# Mutating a minibinder against a Streptomyces DUF6082 protein

The starting design is a helical minibinder of 78 residues that the prediction cannot place reliably on its target, a DUF6082 family protein from Streptomyces.

Target sequence: MSANPDLAKLWTPEDMDVEEYRQLLNANQLICTLSLRDRLGLVRDGQLPFFASVVMNSDVCRRYWARFGELRAQEAEGDERAEHFTDALNRAAHAHSHEPSDAA

Starting design: MSVRERIEEFLEEILAVLAEEFKKMPPMAALTRAQEAVAEFLEEKRPELSEEEIESAYRYLQREITREFERYLRKKRR

Every structure and effect on binding described here is a computed estimate, plausible perhaps, but never measured. Each trial mutates the parent sequence, meaning the best design so far, and is compared with it.

## Trial 1: Met28Arg/Glu43Ser

What happens when binder helix 2 trades a methionine for arginine and a glutamate for serine?

Result: The pair is disfavored by the calculation. Neither this variant nor the parent sequence has a dependable placement, so contacts cannot explain the difference.

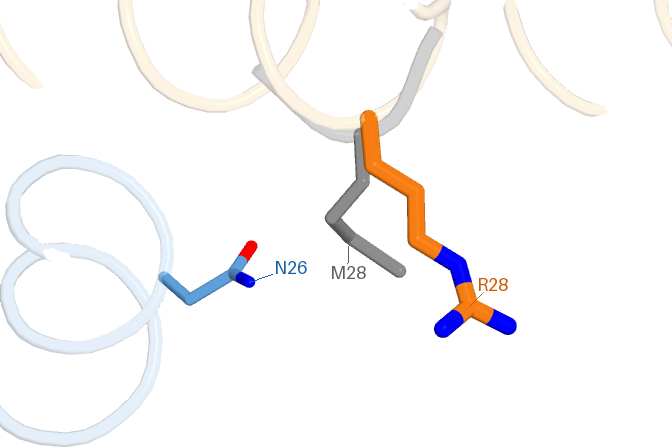
Met28Arg near target Asn26, with the old binder laid onto the new pose; the old side chain is gray, the new one orange and the target residue blue. Dashes in these pictures mark polar contacts in a single prediction; only those that persist from model to model count as bonds in the text.

## Trial 2: Ala39Asp

How does a negative charge fare in place of a small helix 2 side chain?

Result: Ala39Asp is a poorer predicted binder. Its position on the target remains uncertain. Aspartate suits helices less well than alanine, which may contribute.

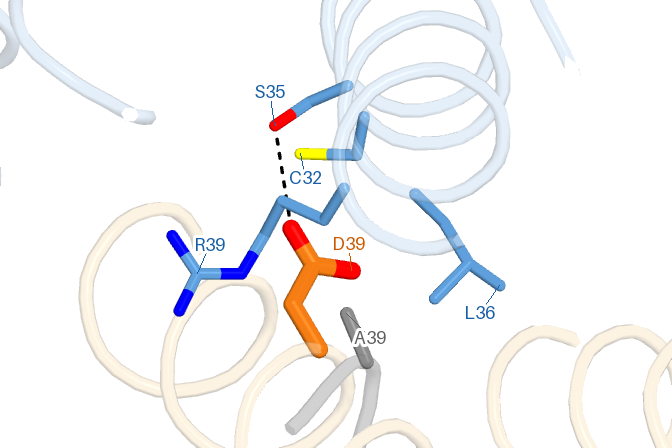
Ala39Asp with target Cys32, Ser35, Leu36 and Arg39.

## Trial 3: Val38Ala/Arg46Lys

What follows from trimming a valine and exchanging one positive residue for another in helix 2?

Result: These mutations are expected to enhance affinity, and both enter the parent sequence. The binder now adopts a defined pose, with Lys46 hydrogen bonding to the backbone of target Leu40. Ala38 makes no consistent contact, though it could affect how the binder's helices fit together. Neither mutation can be credited alone.

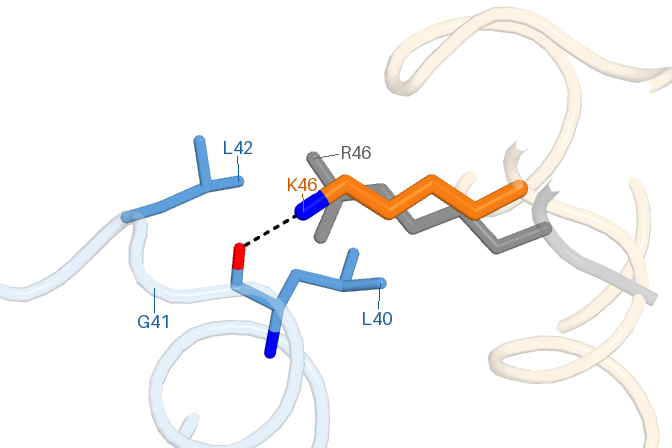
Arg46Lys with target Leu40, Gly41 and Leu42.

## Trial 4: Gln35Ile/Tyr58Trp

Does a nonpolar residue in helix 2, paired with a larger ring in helix 3, help or hurt?

Result: The variant is inferior by the score. Ile35 still rests against target Cys32 but loses glutamine's hydrogen bond to target Asn28. Trp58 keeps tyrosine's contacts with target Cys32 and Leu36 and adds a hydrogen bond to target Thr33, while binder Gln62 loses its bond to the backbone of target Gln29. The lost bonds may outweigh the gains.

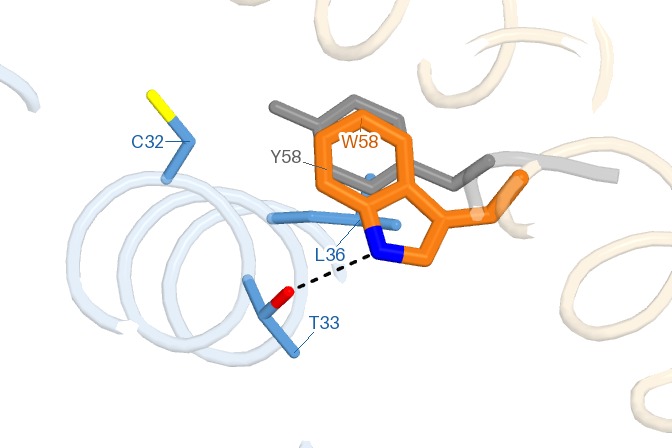
Tyr58Trp with target Cys32, Thr33 and Leu36.

## Trial 5: Glu36Tyr

What does an aromatic ring do in place of this helix 2 acid?

Result: Glu36Tyr is expected to reduce affinity. Glu36 hydrogen bonds to target Ser35 and forms salt bridges with target Arg39 and Arg72. With tyrosine, the pose becomes uncertain, probably because a neutral ring cannot balance those positive charges.

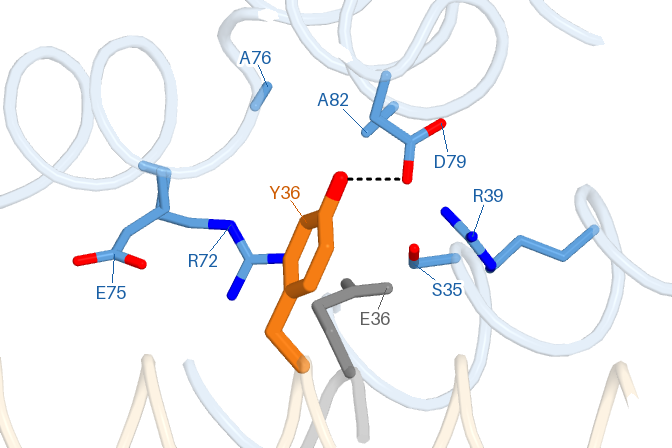
Glu36Tyr with target residues including Ser35, Arg39 and Arg72.

## Trial 6: Met28Glu/Arg33Glu

How does the design respond to two new glutamates early in helix 2?

Result: It becomes a far poorer predicted binder, with no reliable placement. In the parent sequence, Met28 nestles among target Leu25, Asn28, Tyr64 and Phe68, and Arg33 forms a salt bridge with target Glu75. Burying a charge in that largely nonpolar patch, setting acid against acid, or both could be responsible.

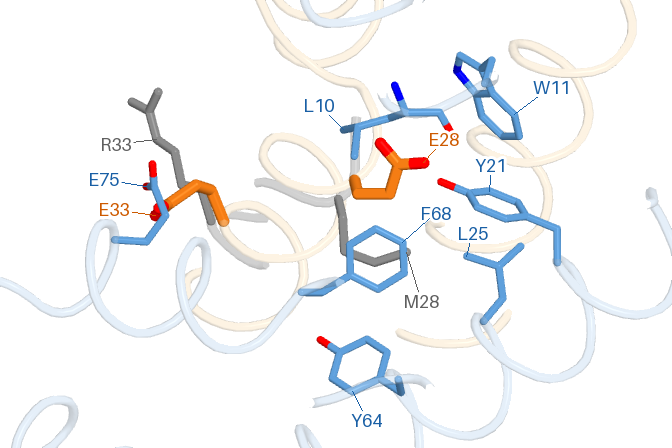
Met28Glu/Arg33Glu laid onto the earlier design's pose, with target residues including Leu25, Tyr64, Phe68 and Glu75.

## Trial 7: Glu70Arg

What is the effect of reversing a charge in helix 3?

Result: The calculation favors Glu70Arg, and it is carried forward. Both side chains lie against target Leu25, so the contacts leave the gain unexplained.

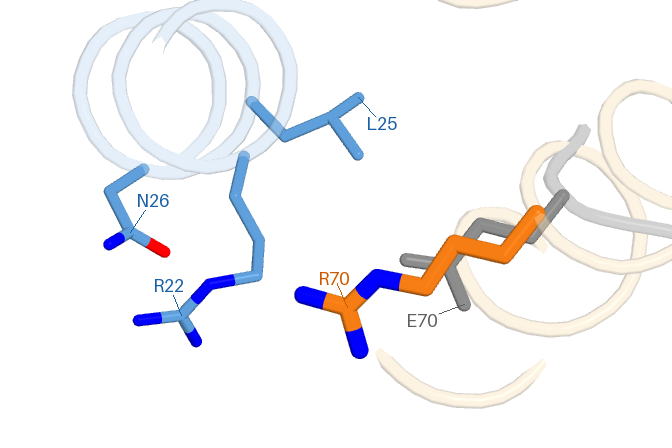
Glu70Arg with target Arg22, Leu25 and Asn26.

## Trial 8: Glu43Gln/Lys76Ala

What if helices 2 and 3 each have a charged residue made neutral?

Result: This variant is far superior by the score and becomes the parent sequence. Glu43's salt bridge with target Arg39 gives way to Gln43 lying against that arginine and hydrogen bonding to its backbone. Lys76 only grazes target Glu14, whereas Ala76 settles against target Pro13, a nonpolar partner suited to its methyl group.

Binder Glu36 also gains a salt bridge with target Arg81, although binder Ile54 and Tyr58 lose contact with target Leu36 and Cys32, respectively. Either mutation, or both, may drive the gain.

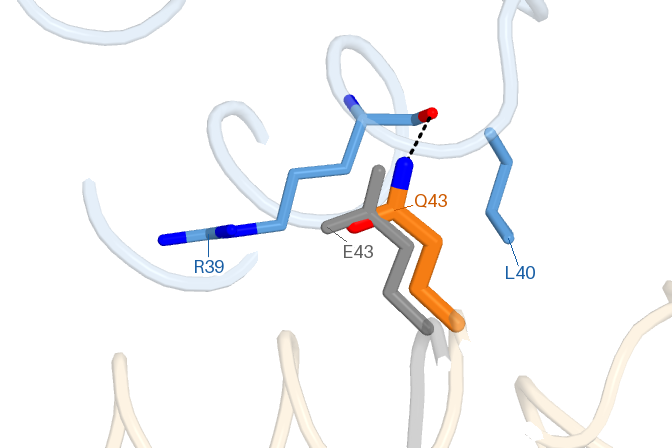
Glu43Gln with target Arg39 and Leu40.

## Trial 9: Lys24Thr/Tyr58Phe

How does a threonine in helix 1 fare alongside removal of a hydroxyl in helix 3?

Result: The combination is strongly disfavored by the calculation. Position 24 has no lasting target contact in either form, and Phe58 keeps target Leu36 while adding Cys32. Elsewhere, binder Thr32 loses its hydrogen bond to target Asn28, and binder Glu36 its bridge to target Arg81. These distant losses may matter more than the added packing.

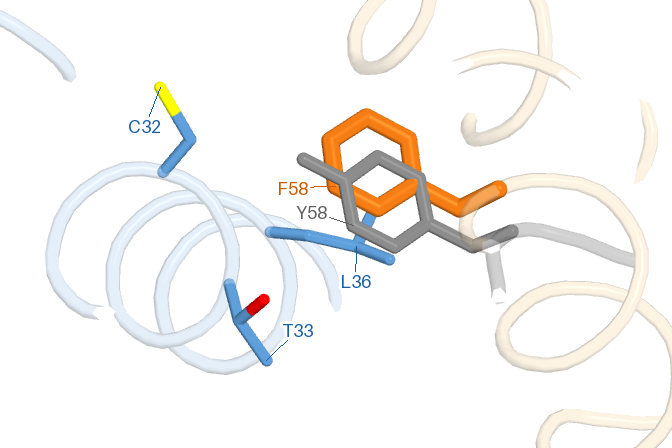
Tyr58Phe with target Cys32, Thr33 and Leu36.

## Trial 10: Arg33Lys/Glu51Arg

What comes of a like-charge swap in helix 2 and a charge reversal in helix 3?

Result: Together they are expected to reduce affinity sharply. Lys33 still touches target Glu75 but lacks arginine's salt bridge, perhaps because its reach is shorter. Position 51 meets target Leu42 either way. Binder Glu36 loses its bridge to target Arg81, and binder Glu40 comes close to target Asp79, a possible source of repulsion.

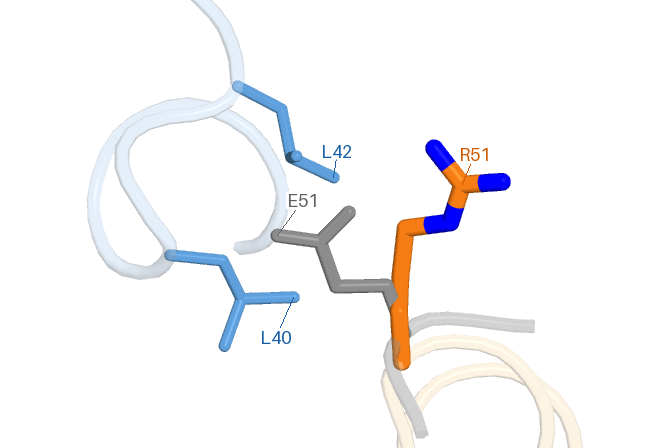
Glu51Arg with target Leu40 and Leu42.

## Trial 11: Leu31His/Tyr58Phe

How does phenylalanine at 58 behave when paired with a histidine in helix 2?

Result: This is a much poorer predicted binder. Leu31 only brushes target Leu25 and Asn28, while His31 leans on target Gln29. Phe58 extends its contacts from target Leu36 to Arg37 and Leu40. The pose shifts, however, and binder Pro27, Thr32 and Arg33 lose their packing against target Trp11, Arg72 and Glu75, respectively. Tyr58Phe is suspect after two setbacks, but neither trial isolates it.

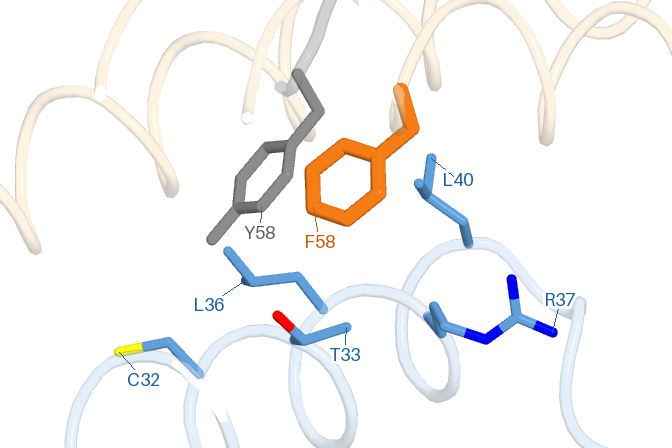
Tyr58Phe with target Cys32, Thr33, Leu36, Arg37 and Leu40.

## Trial 12: Arg77Ile

What does a branched nonpolar residue do near the end of helix 3?

Result: By the score, Arg77Ile is far inferior. Arg77 hydrogen bonds to the backbone of target Met16 and lies along target Val18, whereas Ile77 holds no stable contact. Arginine's length and polar tip probably anchor this end of the helix. The links from binder Glu36 to target Arg81 and binder Gln62 to target Thr33 also disappear.

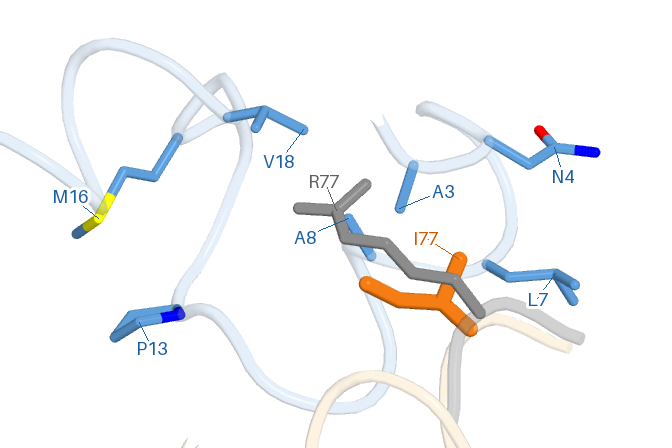
Arg77Ile with target residues including Pro13, Met16 and Val18.

## Trial 13: Tyr58His/Arg77Ala

What happens with two smaller side chains in helix 3?

Result: A large drop in affinity is expected. His58 retains target Leu36 and adds Thr33, but Ala77 merely skims target Pro13, giving up arginine's hold on target Met16 and Val18. This fits an anchoring role for Arg77, although His58 may share the cost.

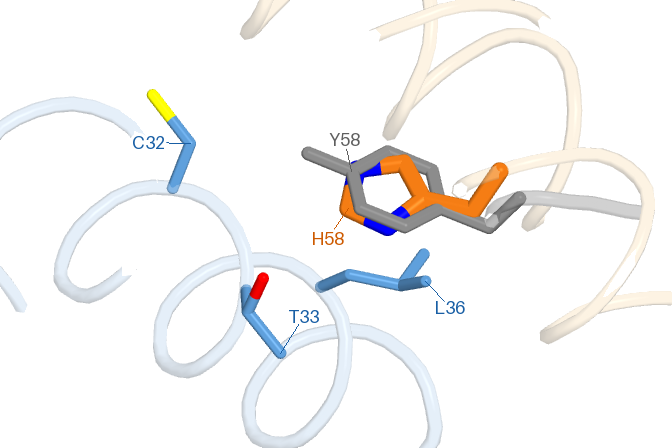
Tyr58His with target Cys32, Thr33 and Leu36.

## Trial 14: Glu55Gln/Arg77Lys

How do two swaps between chemically related residues play out in helix 3?

Result: The calculation heavily disfavors them. Glu55 forms a salt bridge with target Arg37, while neutral Gln55 makes only glancing contacts. Lys77 stays positive but rests on target Pro13, without the bond to target Met16. Charge alone seems insufficient to reproduce arginine's contacts, though either mutation could explain the outcome.

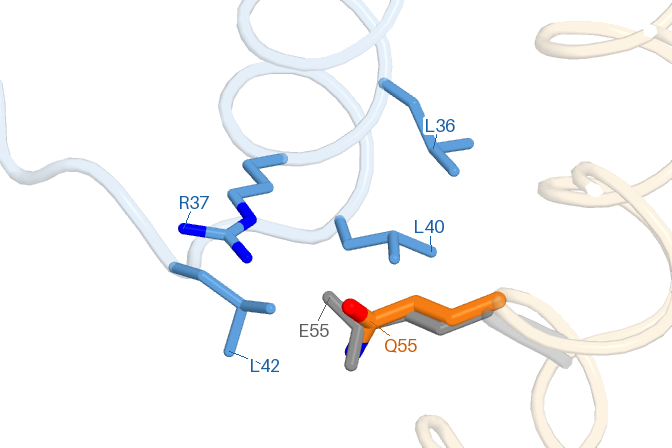
Glu55Gln with target Leu36, Arg37, Leu40 and Leu42.

## Trial 15: Thr32Asn

What changes when one small polar residue replaces another in helix 2?

Result: Thr32Asn gives a far poorer predicted binder. Thr32 hydrogen bonds to target Asn28 and sits against target Arg72; Asn32 hardly engages either. Binder Met28 also loses target Leu24, and binder Glu36 its bridge to target Arg81. Threonine's compact pairing of hydroxyl and methyl appears to fit where an amide does not.

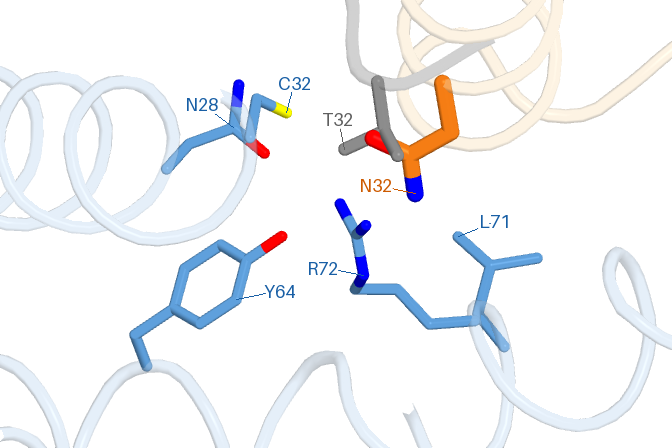
Thr32Asn with target Asn28, Cys32, Tyr64, Leu71 and Arg72.

## Trial 16: Glu36Gln/Leu73Ile

What follows from turning a helix 2 acid into its amide and a helix 3 leucine into its isomer?

Result: The pair is expected to reduce affinity greatly, and the binder can no longer be placed with confidence. In the parent sequence, Glu36 bridges target Arg39, Arg72 and Arg81, while Leu73 fits against target Pro13 and Tyr21. Given the outcome of Glu36Tyr, the missing charge is the likelier cause, but Ile73 may contribute.

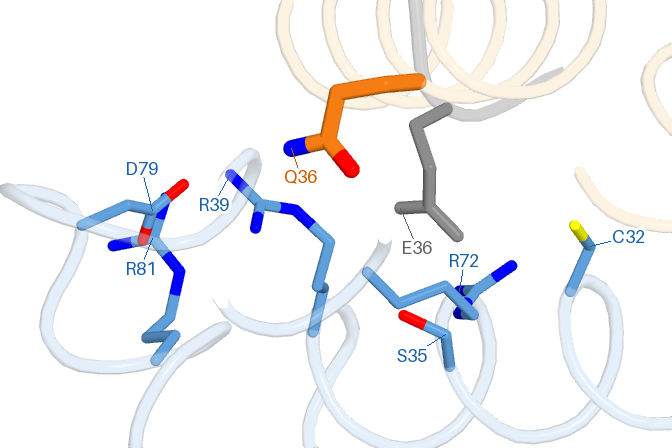
Glu36Gln with target residues including Ser35, Arg39, Arg72 and Arg81.

## The design with Val38Ala/Glu43Gln/Arg46Lys/Glu70Arg/Lys76Ala

The best design overall is the one from trial 8. It is far superior to the start by the score, and its interface is predicted with confidence.

Final sequence: MSVRERIEEFLEEILAVLAEEFKKMPPMAALTRAQEAAAEFLQEKKPELSEEEIESAYRYLQREITREFRRYLRKARR

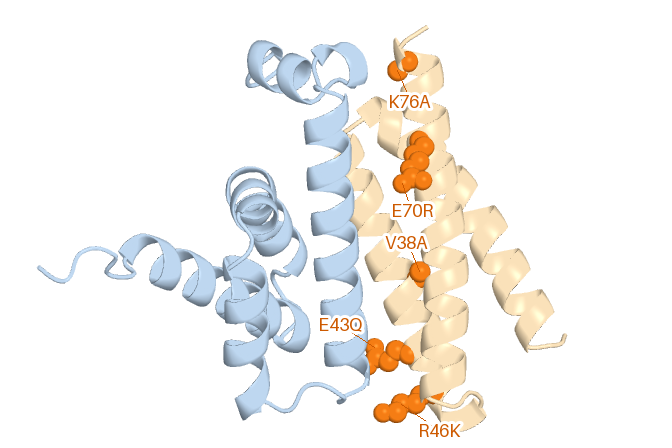
The whole final complex, with the target pale blue, the binder pale orange and side chains that differ from the start as orange spheres.

## What this target wants from a binder

The predictions favor an interface carried by binder helices 2 and 3. On helix 2, they favor an acid at 36 facing the target's arginine cluster, and a nonpolar side chain at 28 against target Tyr64 and Phe68. Binder Thr32 and Gln35 supply hydrogen bonds to target Asn28, binder Arg33 pairs with target Glu75, and a small alanine at 39 fits against target Leu36. Binder Gln43 and Lys46 offer long polar side chains that reach the target's backbone.

On helix 3, the favored design has an acid at 55 for target Arg37, tyrosine at 58 against target Leu36, and glutamine at 62 bonding to target Gln29 and Thr33. The binder's nonpolar Phe69, Leu73 and Ala76 cover the patch formed by target Pro13, Tyr21 and Leu25, and arginine at 77 reaches the backbone of target Met16.

The calculations argue against neutralizing binder position 36, putting aspartate at 39, or replacing Thr32 or Arg77. Acids at 28 and 33 and replacements for Tyr58 also look unfavorable, though that evidence comes only from paired mutations. In these predictions, extra packing does not generally make up for lost hydrogen bonds and salt bridges, and even conservative swaps can be costly.